# Designing a minibinder for a polyketide cyclase

An exposed β-sheet poses an awkward chemical problem. A binder must cover its small and aromatic residues while accommodating the charged ones nearby, which are costly to pull out of water. Here the sheet belongs to a polyketide cyclase from Rhodospirillales, and the binder has 68 residues.

Target sequence, possibly one domain of the protein: MLSTGSPNTAGSGSKASIGWKPIWTKFKTRTPAMTVIETTPPENILELKRVFAAPKPLLFKVWTQPEHMVRWWGCADATNNEIQSDLRPGGAFSVRMELADGTVHRIWGEYRETDEPNRLVFTWSWAGETGFDGGDTLVTVTFEEVSGGTEVILRHENFTKVEDRDSHGEGWGASLDRLVGFLADL

Starting binder: QRLRDRLVILVGGKEIELEQNEAFFDEILAMDAASFRERFGLSAAVYSDEDVEFYLKFAQRVVDRERQ

Predicted starting complex, target first:
Amino acid sequence: MLSTGSPNTAGSGSKASIGWKPIWTKFKTRTPAMTVIETTPPENILELKRVFAAPKPLLFKVWTQPEHMVRWWGCADATNNEIQSDLRPGGAFSVRMELADGTVHRIWGEYRETDEPNRLVFTWSWAGETGFDGGDTLVTVTFEEVSGGTEVILRHENFTKVEDRDSHGEGWGASLDRLVGFLADL
Amino acid sequence: QRLRDRLVILVGGKEIELEQNEAFFDEILAMDAASFRERFGLSAAVYSDEDVEFYLKFAQRVVDRERQ
């Protein structure tokens, strides 16, 4: 799940979203939180890496088609998801996600690369109280065939605040956990 | 010549067709949130002013993109 969209502070983002623990939990056979968070030295960059037991074309499809995206983006409590996507270089997408507690996340962006089934690059801006905050952060998702499935590497960069990076790490991590379940139910 | 046959965005699960002519594009680019809400019937019981601003900015971005 994306963070609740109320980026409180990096402190409320919790230590579990940064880090060391997800790496070695990958040895568990039934660990739903198998997301490996790898931080890189620049404070404005988030990188997450995870192997899914699914082929690359399927992962690209579920990542890019709104009817699939609404099923795994965000948290399980999201009940009023509105996603649209013009999947081409220069095409726009928007995400409006309403949580059960009434919190609303509003994100929009523009695709820069759409190299099916290998790679996506898109901008990522989120709505603040009076406008869009975060400027144009950039997300790169790569899909590589590996033993046991497909390795997905998500790199999110150009954050201007560490707390926004950390909250997005929590949000992406939660969403990737849900993606495991979504893929199993296809 | 580079305009798509139909230019559609989704607001509230409803398709909104953006007419592909310069007068309509100018109208969208000049709208404020109140005009957008009224023009496209975005119920205040469902969509806050922030939601309407969000979808308005999205529509304006789509129009800007198509003009390029």

At the start, the binder's third helix lies across the sheet, while its first strand and the following loop meet target Q84 and E82. All structures here are computer models, and the effects on binding are predicted from them, not measured. Each variant is made from and compared with the incumbent, the best design so far.

## 1. What does D51L do in the third helix?

Predicted affinity falls sharply with D51L. Binder D51 rests against target R96 and forms salt bridges with both R96 and R106. Leucine is similar in size but offers these arginines neither charge nor hydrogen bonds, a likely reason why the variant has no dependable modelled position on the target. D51 stays.

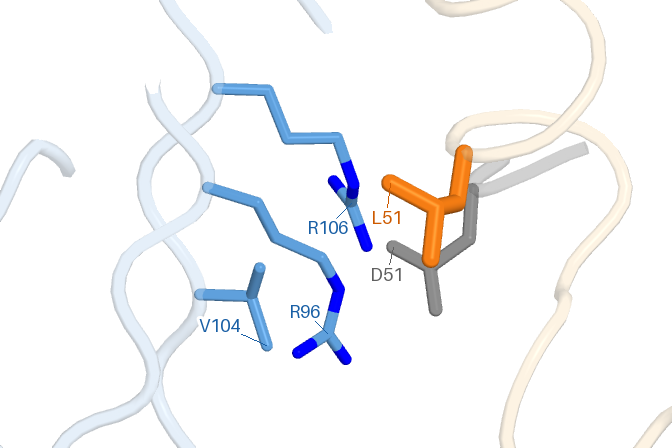
The D51L swap beside target R96, V104 and R106, with the old side chain gray, the new one orange and target residues blue. These views use one predicted model apiece and draw its polar contacts as dashes; a bond that most other predictions lack is treated as absent in the text.

## 2. How do G13R and F54W fare together?

The pair is expected to hurt binding badly. Binder G13, in a loop, only grazes target E82, whereas F54 on the third helix nestles among target S94, R106, I107 and F132. The variant cannot be placed reliably. Tryptophan may be too bulky here, or the loop may need glycine's flexibility, but the effects cannot be separated. Neither swap is kept.

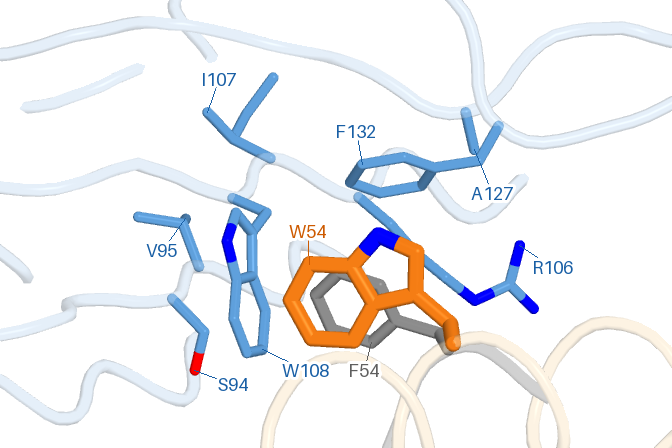
The F54W swap among target residues including S94, R106, I107, W108 and F132.

## 3. What follows from the swap Y55D?

Computed binding goes down steeply. Binder Y55, on the third helix, makes a hydrogen bond to target E82, and with aspartate in its place no convincing complex emerges. The shorter side chain probably loses that bond while bringing a negative charge toward a glutamate. The incumbent keeps its tyrosine.

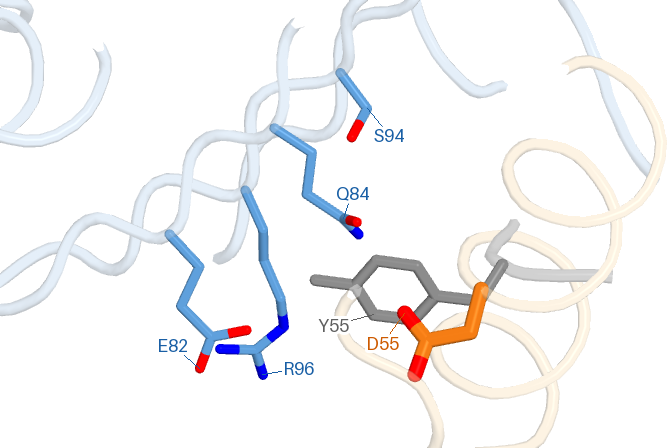
The Y55D swap near target E82, Q84, S94 and R96.

## 4. What happens when D51N turns an acid into an amide?

This variant is far inferior by the score and is dropped. Asparagine keeps nearly the shape of binder D51 and can form hydrogen bonds, but it cannot make the salt bridges to target R96 and R106. The binder's placement becomes uncertain, as it does with leucine, suggesting that polarity without charge is not enough.

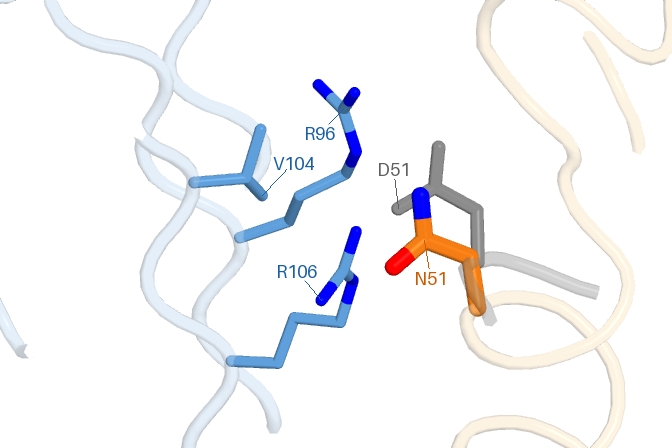
The D51N swap with target R96, V104 and R106.

## 5. What comes of combining S48E and R65K?

Predicted affinity holds about level. In a binder loop, S48 only brushes target R106, while E48 reaches it with a salt bridge. On the third helix, R65 lies against target G90 and hydrogen-bonds to its backbone. K65 still touches G90 but bonds to the backbone of target P89, and it presses against the similarly charged R88.

The new attraction and repulsion may cancel, or both may be minor on an exposed surface. Neither swap is carried forward.

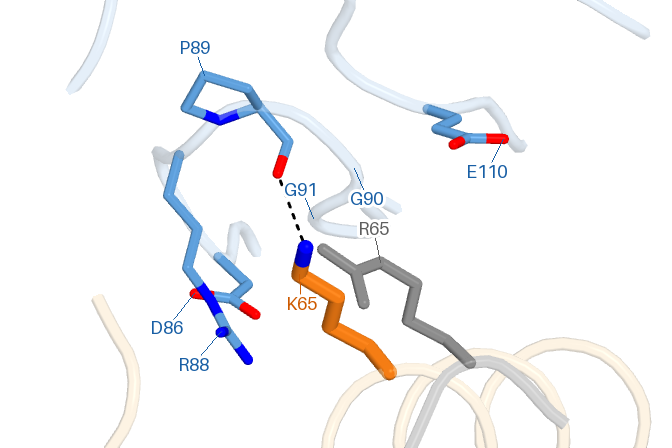
The R65K swap near target residues including R88, P89 and G90.

## 6. Where do L10A and D51E take the design?

Together they send computed binding far down. Binder L10, on the first strand, leans on target Q84 and makes a backbone hydrogen bond with it, while D51 pairs with target R96 and R106. No trustworthy arrangement is found for the variant.

Alanine could keep the backbone bond but offers less packing surface. Glutamate keeps the charge but holds it farther out, perhaps misaligning the salt bridges. Either swap could be responsible, and both are discarded.

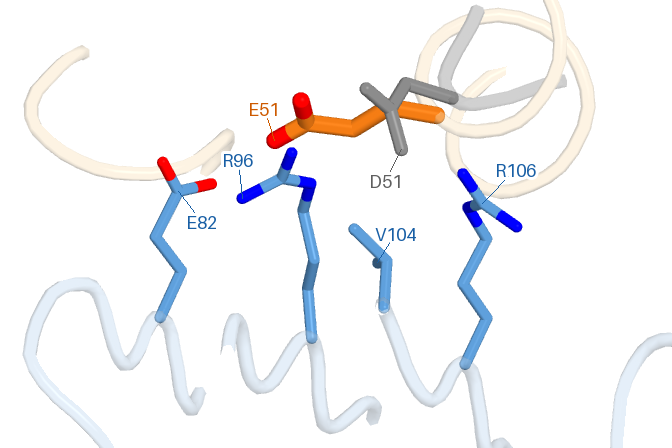
The D51E swap with target E82, R96, V104 and R106.

## 7. Does the loop swap V46T matter?

Predicted affinity rises, and the V46T variant becomes the incumbent. Neither valine nor threonine at this binder position makes lasting contact with the target, so the contacts do not explain the gain. Threonine trades a methyl group for a hydroxyl, which might suit an exposed loop or help set its shape.

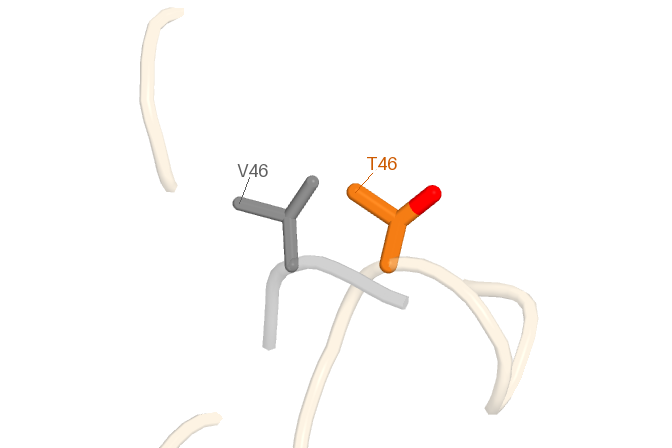
The V46T swap, with no target residue near enough to be drawn.

## 8. How does the third helix respond to R61F?

R61F is expected to help, and it joins V46T in the incumbent. Binder R61 has a salt bridge to target E110 in the starting model, but in the V46T model it only rests on W108. F61 covers a wider patch, made of target A92, W108, G109 and E110.

A nonpolar ring plausibly buries this surface at less cost than a charged group does. The gain comes even though binder F54 loses touch with target F132, and binder R65 no longer lies against target G90.

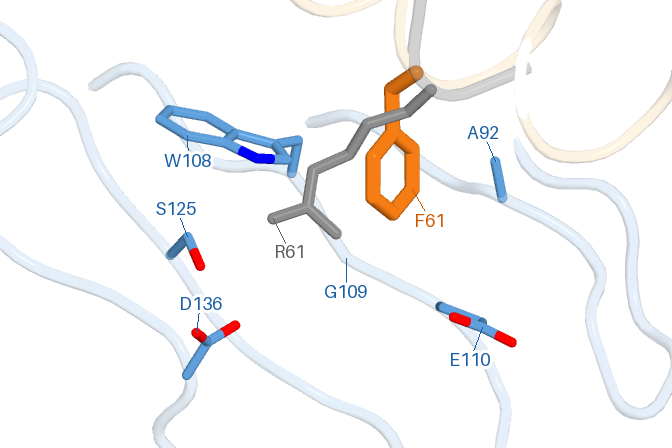
The R61F swap beside target residues including A92, W108, G109 and E110.

## 9. What does K57R change?

Computed binding is essentially unmoved. Lysine and arginine at this position on the binder's third helix both lie against target F132, so one long, positive side chain seems to serve as well as the other. Elsewhere, a contact between binder L10 and target E82 disappears. K57 is retained.

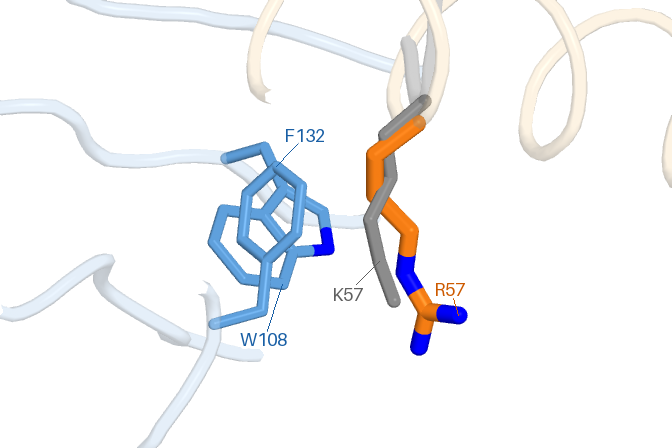
The K57R swap next to target W108 and F132.

## 10. What is the joint effect of F61L and R65A?

The variant is superior by the score, and both swaps enter the incumbent. Binder L61 keeps only target W108 from the patch that phenylalanine covers. Binder R65, which by this stage lies against target E110 in a salt bridge, gives way to an alanine that just skims R88, G90 and G91. Meanwhile binder F54 gains contact with target R96, and binder L10 loses contact with target E82.

Smaller side chains may let the helix settle more comfortably, although neither swap can be credited alone. Broader contact at the swapped positions evidently does not guarantee a better prediction.

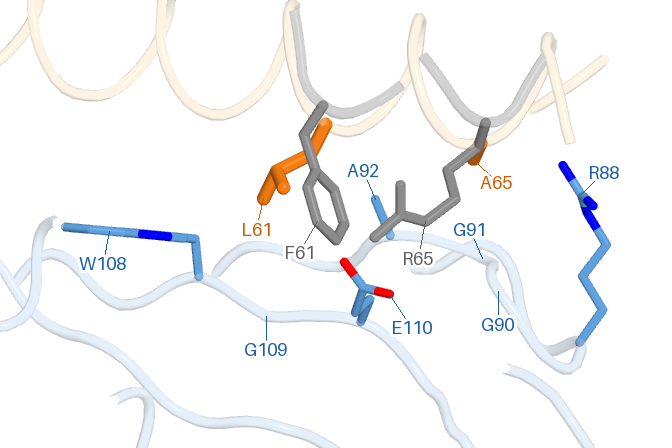
The F61L and R65A swaps with target residues including R88, G90, W108 and E110.

## 11. How does Y55D behave in this incumbent?

Predicted affinity falls, though less drastically than in variant 3. Binder Y55 both touches target E82 and hydrogen-bonds to it, whereas D55 has no persistent partner on the target. The backbone hydrogen bonds from binder G12 and G13 to E82 vanish as well. Tyrosine may hold the glutamate where that loop can reach it, or aspartate may push it away. Y55 stays.

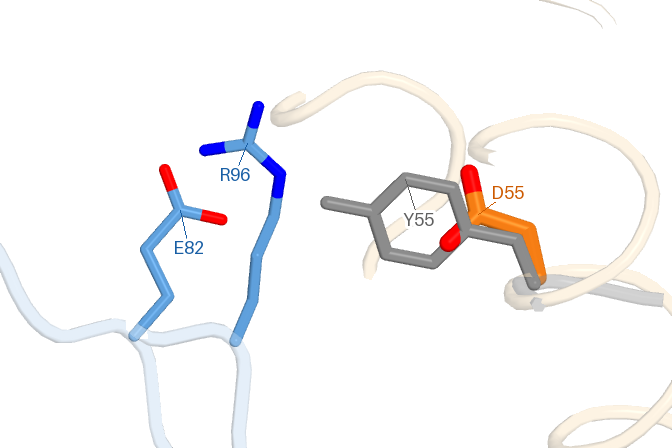
The Y55D swap with target E82 and R96.

## 12. What does a small polar side chain do in D51S?

D51S is expected to hurt binding severely and is not adopted. Binder D51 still bridges target R96 and R106 in the incumbent, while the serine variant has no well-defined bound position. Leucine, asparagine and serine differ in size and polarity but all lack a negative charge, which is the simplest explanation for their shared result.

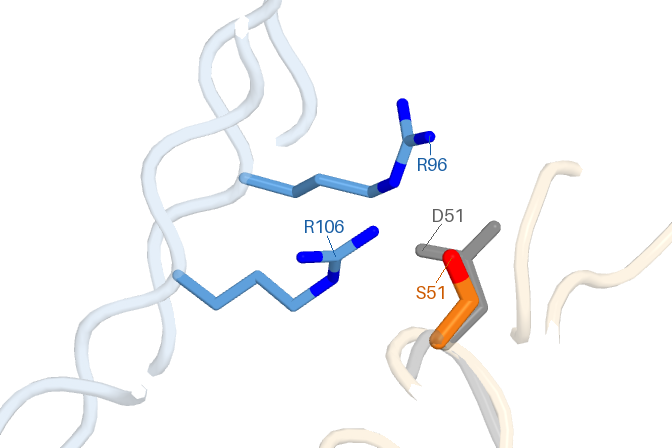
The D51S swap beside target R96 and R106.

## 13. What happens when D51E accompanies F58N?

Computed binding goes down by a wide margin, and the incumbent stands. Binder F58, on the third helix, sits over target Q84, A92, F93 and S94, two turns from the salt bridges of D51. The variant's model is too uncertain to show new contacts.

Small, polar asparagine probably cannot cover the sheet as the ring does. However, D51E appears in both this variant and variant 6, never alone, so its share of the loss is unknown.

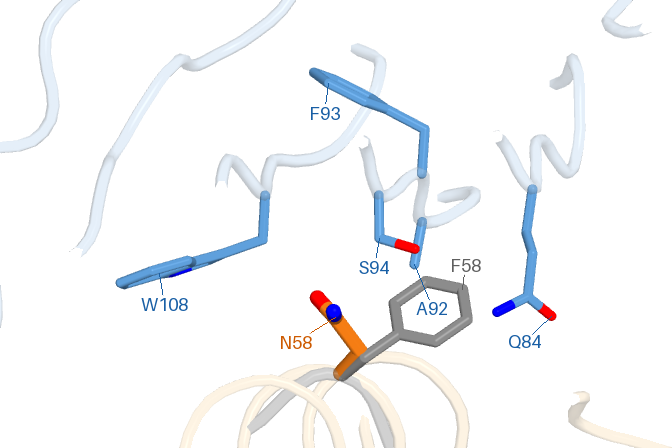
The F58N swap over target Q84, A92, F93, S94 and W108.

## 14. What does removing a charge with E50Q do?

By the score, the variant is about even with the incumbent, which keeps E50. Glutamate and glutamine at this position on the binder's third helix each make only glancing contact with target R106. The contrast with neighbouring D51 suggests that the placement of an acid matters more than the binder's net charge.

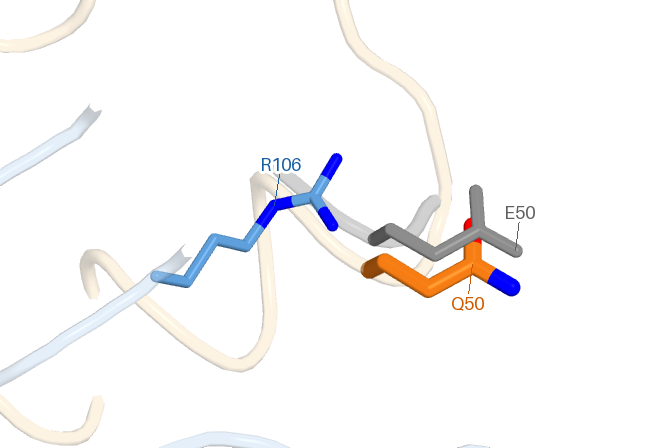
The E50Q swap near target R106.

## 15. What results from pairing V11P with Y55D?

Predicted affinity falls a long way, and neither swap is kept. Binder V11, on the first strand, scarcely meets target E82, while Y55 rests on it and supplies a hydrogen bond. The variant cannot be positioned with any certainty.

The loss exceeds that of Y55D alone in the same incumbent, so proline probably adds harm. It lacks a backbone NH and could distort the stretch where binder L10, G12 and G13 bond to the target.

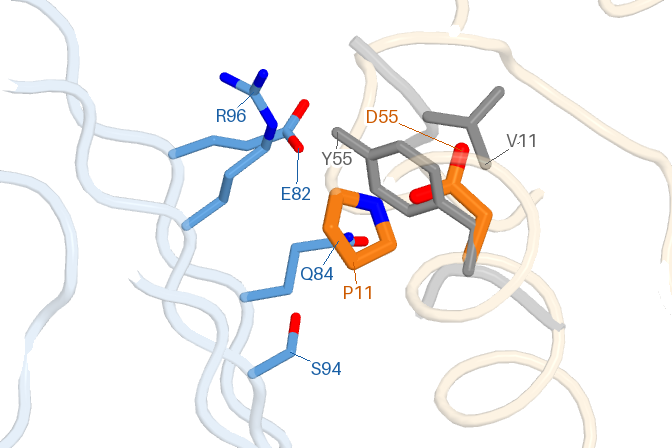
The V11P and Y55D swaps with target E82, Q84, S94 and R96.

## What this target wants from a binder

The best design is variant 10, which differs from the start by V46T, R61L and R65A. Its predicted affinity is far higher than the starting binder's, and its interface is modelled with confidence.

Final binder: QRLRDRLVILVGGKEIELEQNEAFFDEILAMDAASFRERFGLSAATYSDEDVEFYLKFAQLVVDAERQ

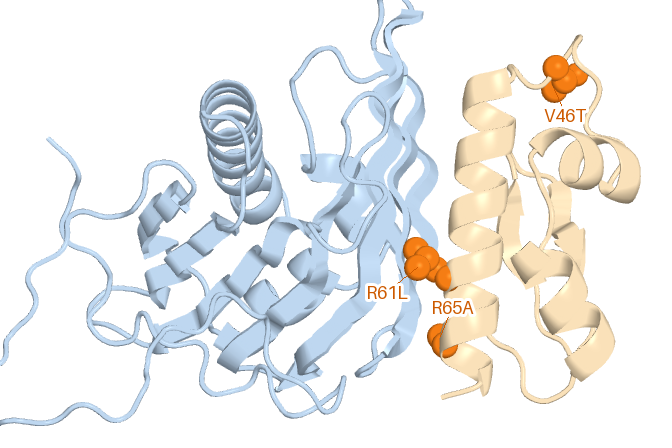
The final complex, with the target pale blue, the binder pale orange and the side chains that differ from the start as orange spheres.

The predictions favor a helix that lays nonpolar side chains across the sheet. Binder F54 covers target S94, R96, R106, I107 and W108, and binder F58 covers target Q84, A92, F93 and S94. Phenylalanine is the cautious choice at both positions, though neither is varied alone. At binder position 61, beside target W108, a hydrophobic residue is favored, and leucine does best in combination with alanine at 65. Threonine is favored at 46 despite having no steady contact.

Around this core, the models call for well-placed polar partners. The clearest are aspartate at binder position 51, for target R96 and R106, and tyrosine at 55, for target E82. Backbone hydrogen bonds from binder L10, G12 and G13 engage target Q84 and E82, and binder E66 makes an untested salt bridge with target R88.

The predictions argue against neutralizing position 51 or putting aspartate at 55, and more tentatively against proline in the first strand. They are largely indifferent to the swaps tried at 48, 50 and 57, so an extra salt bridge at the rim should not be assumed to help.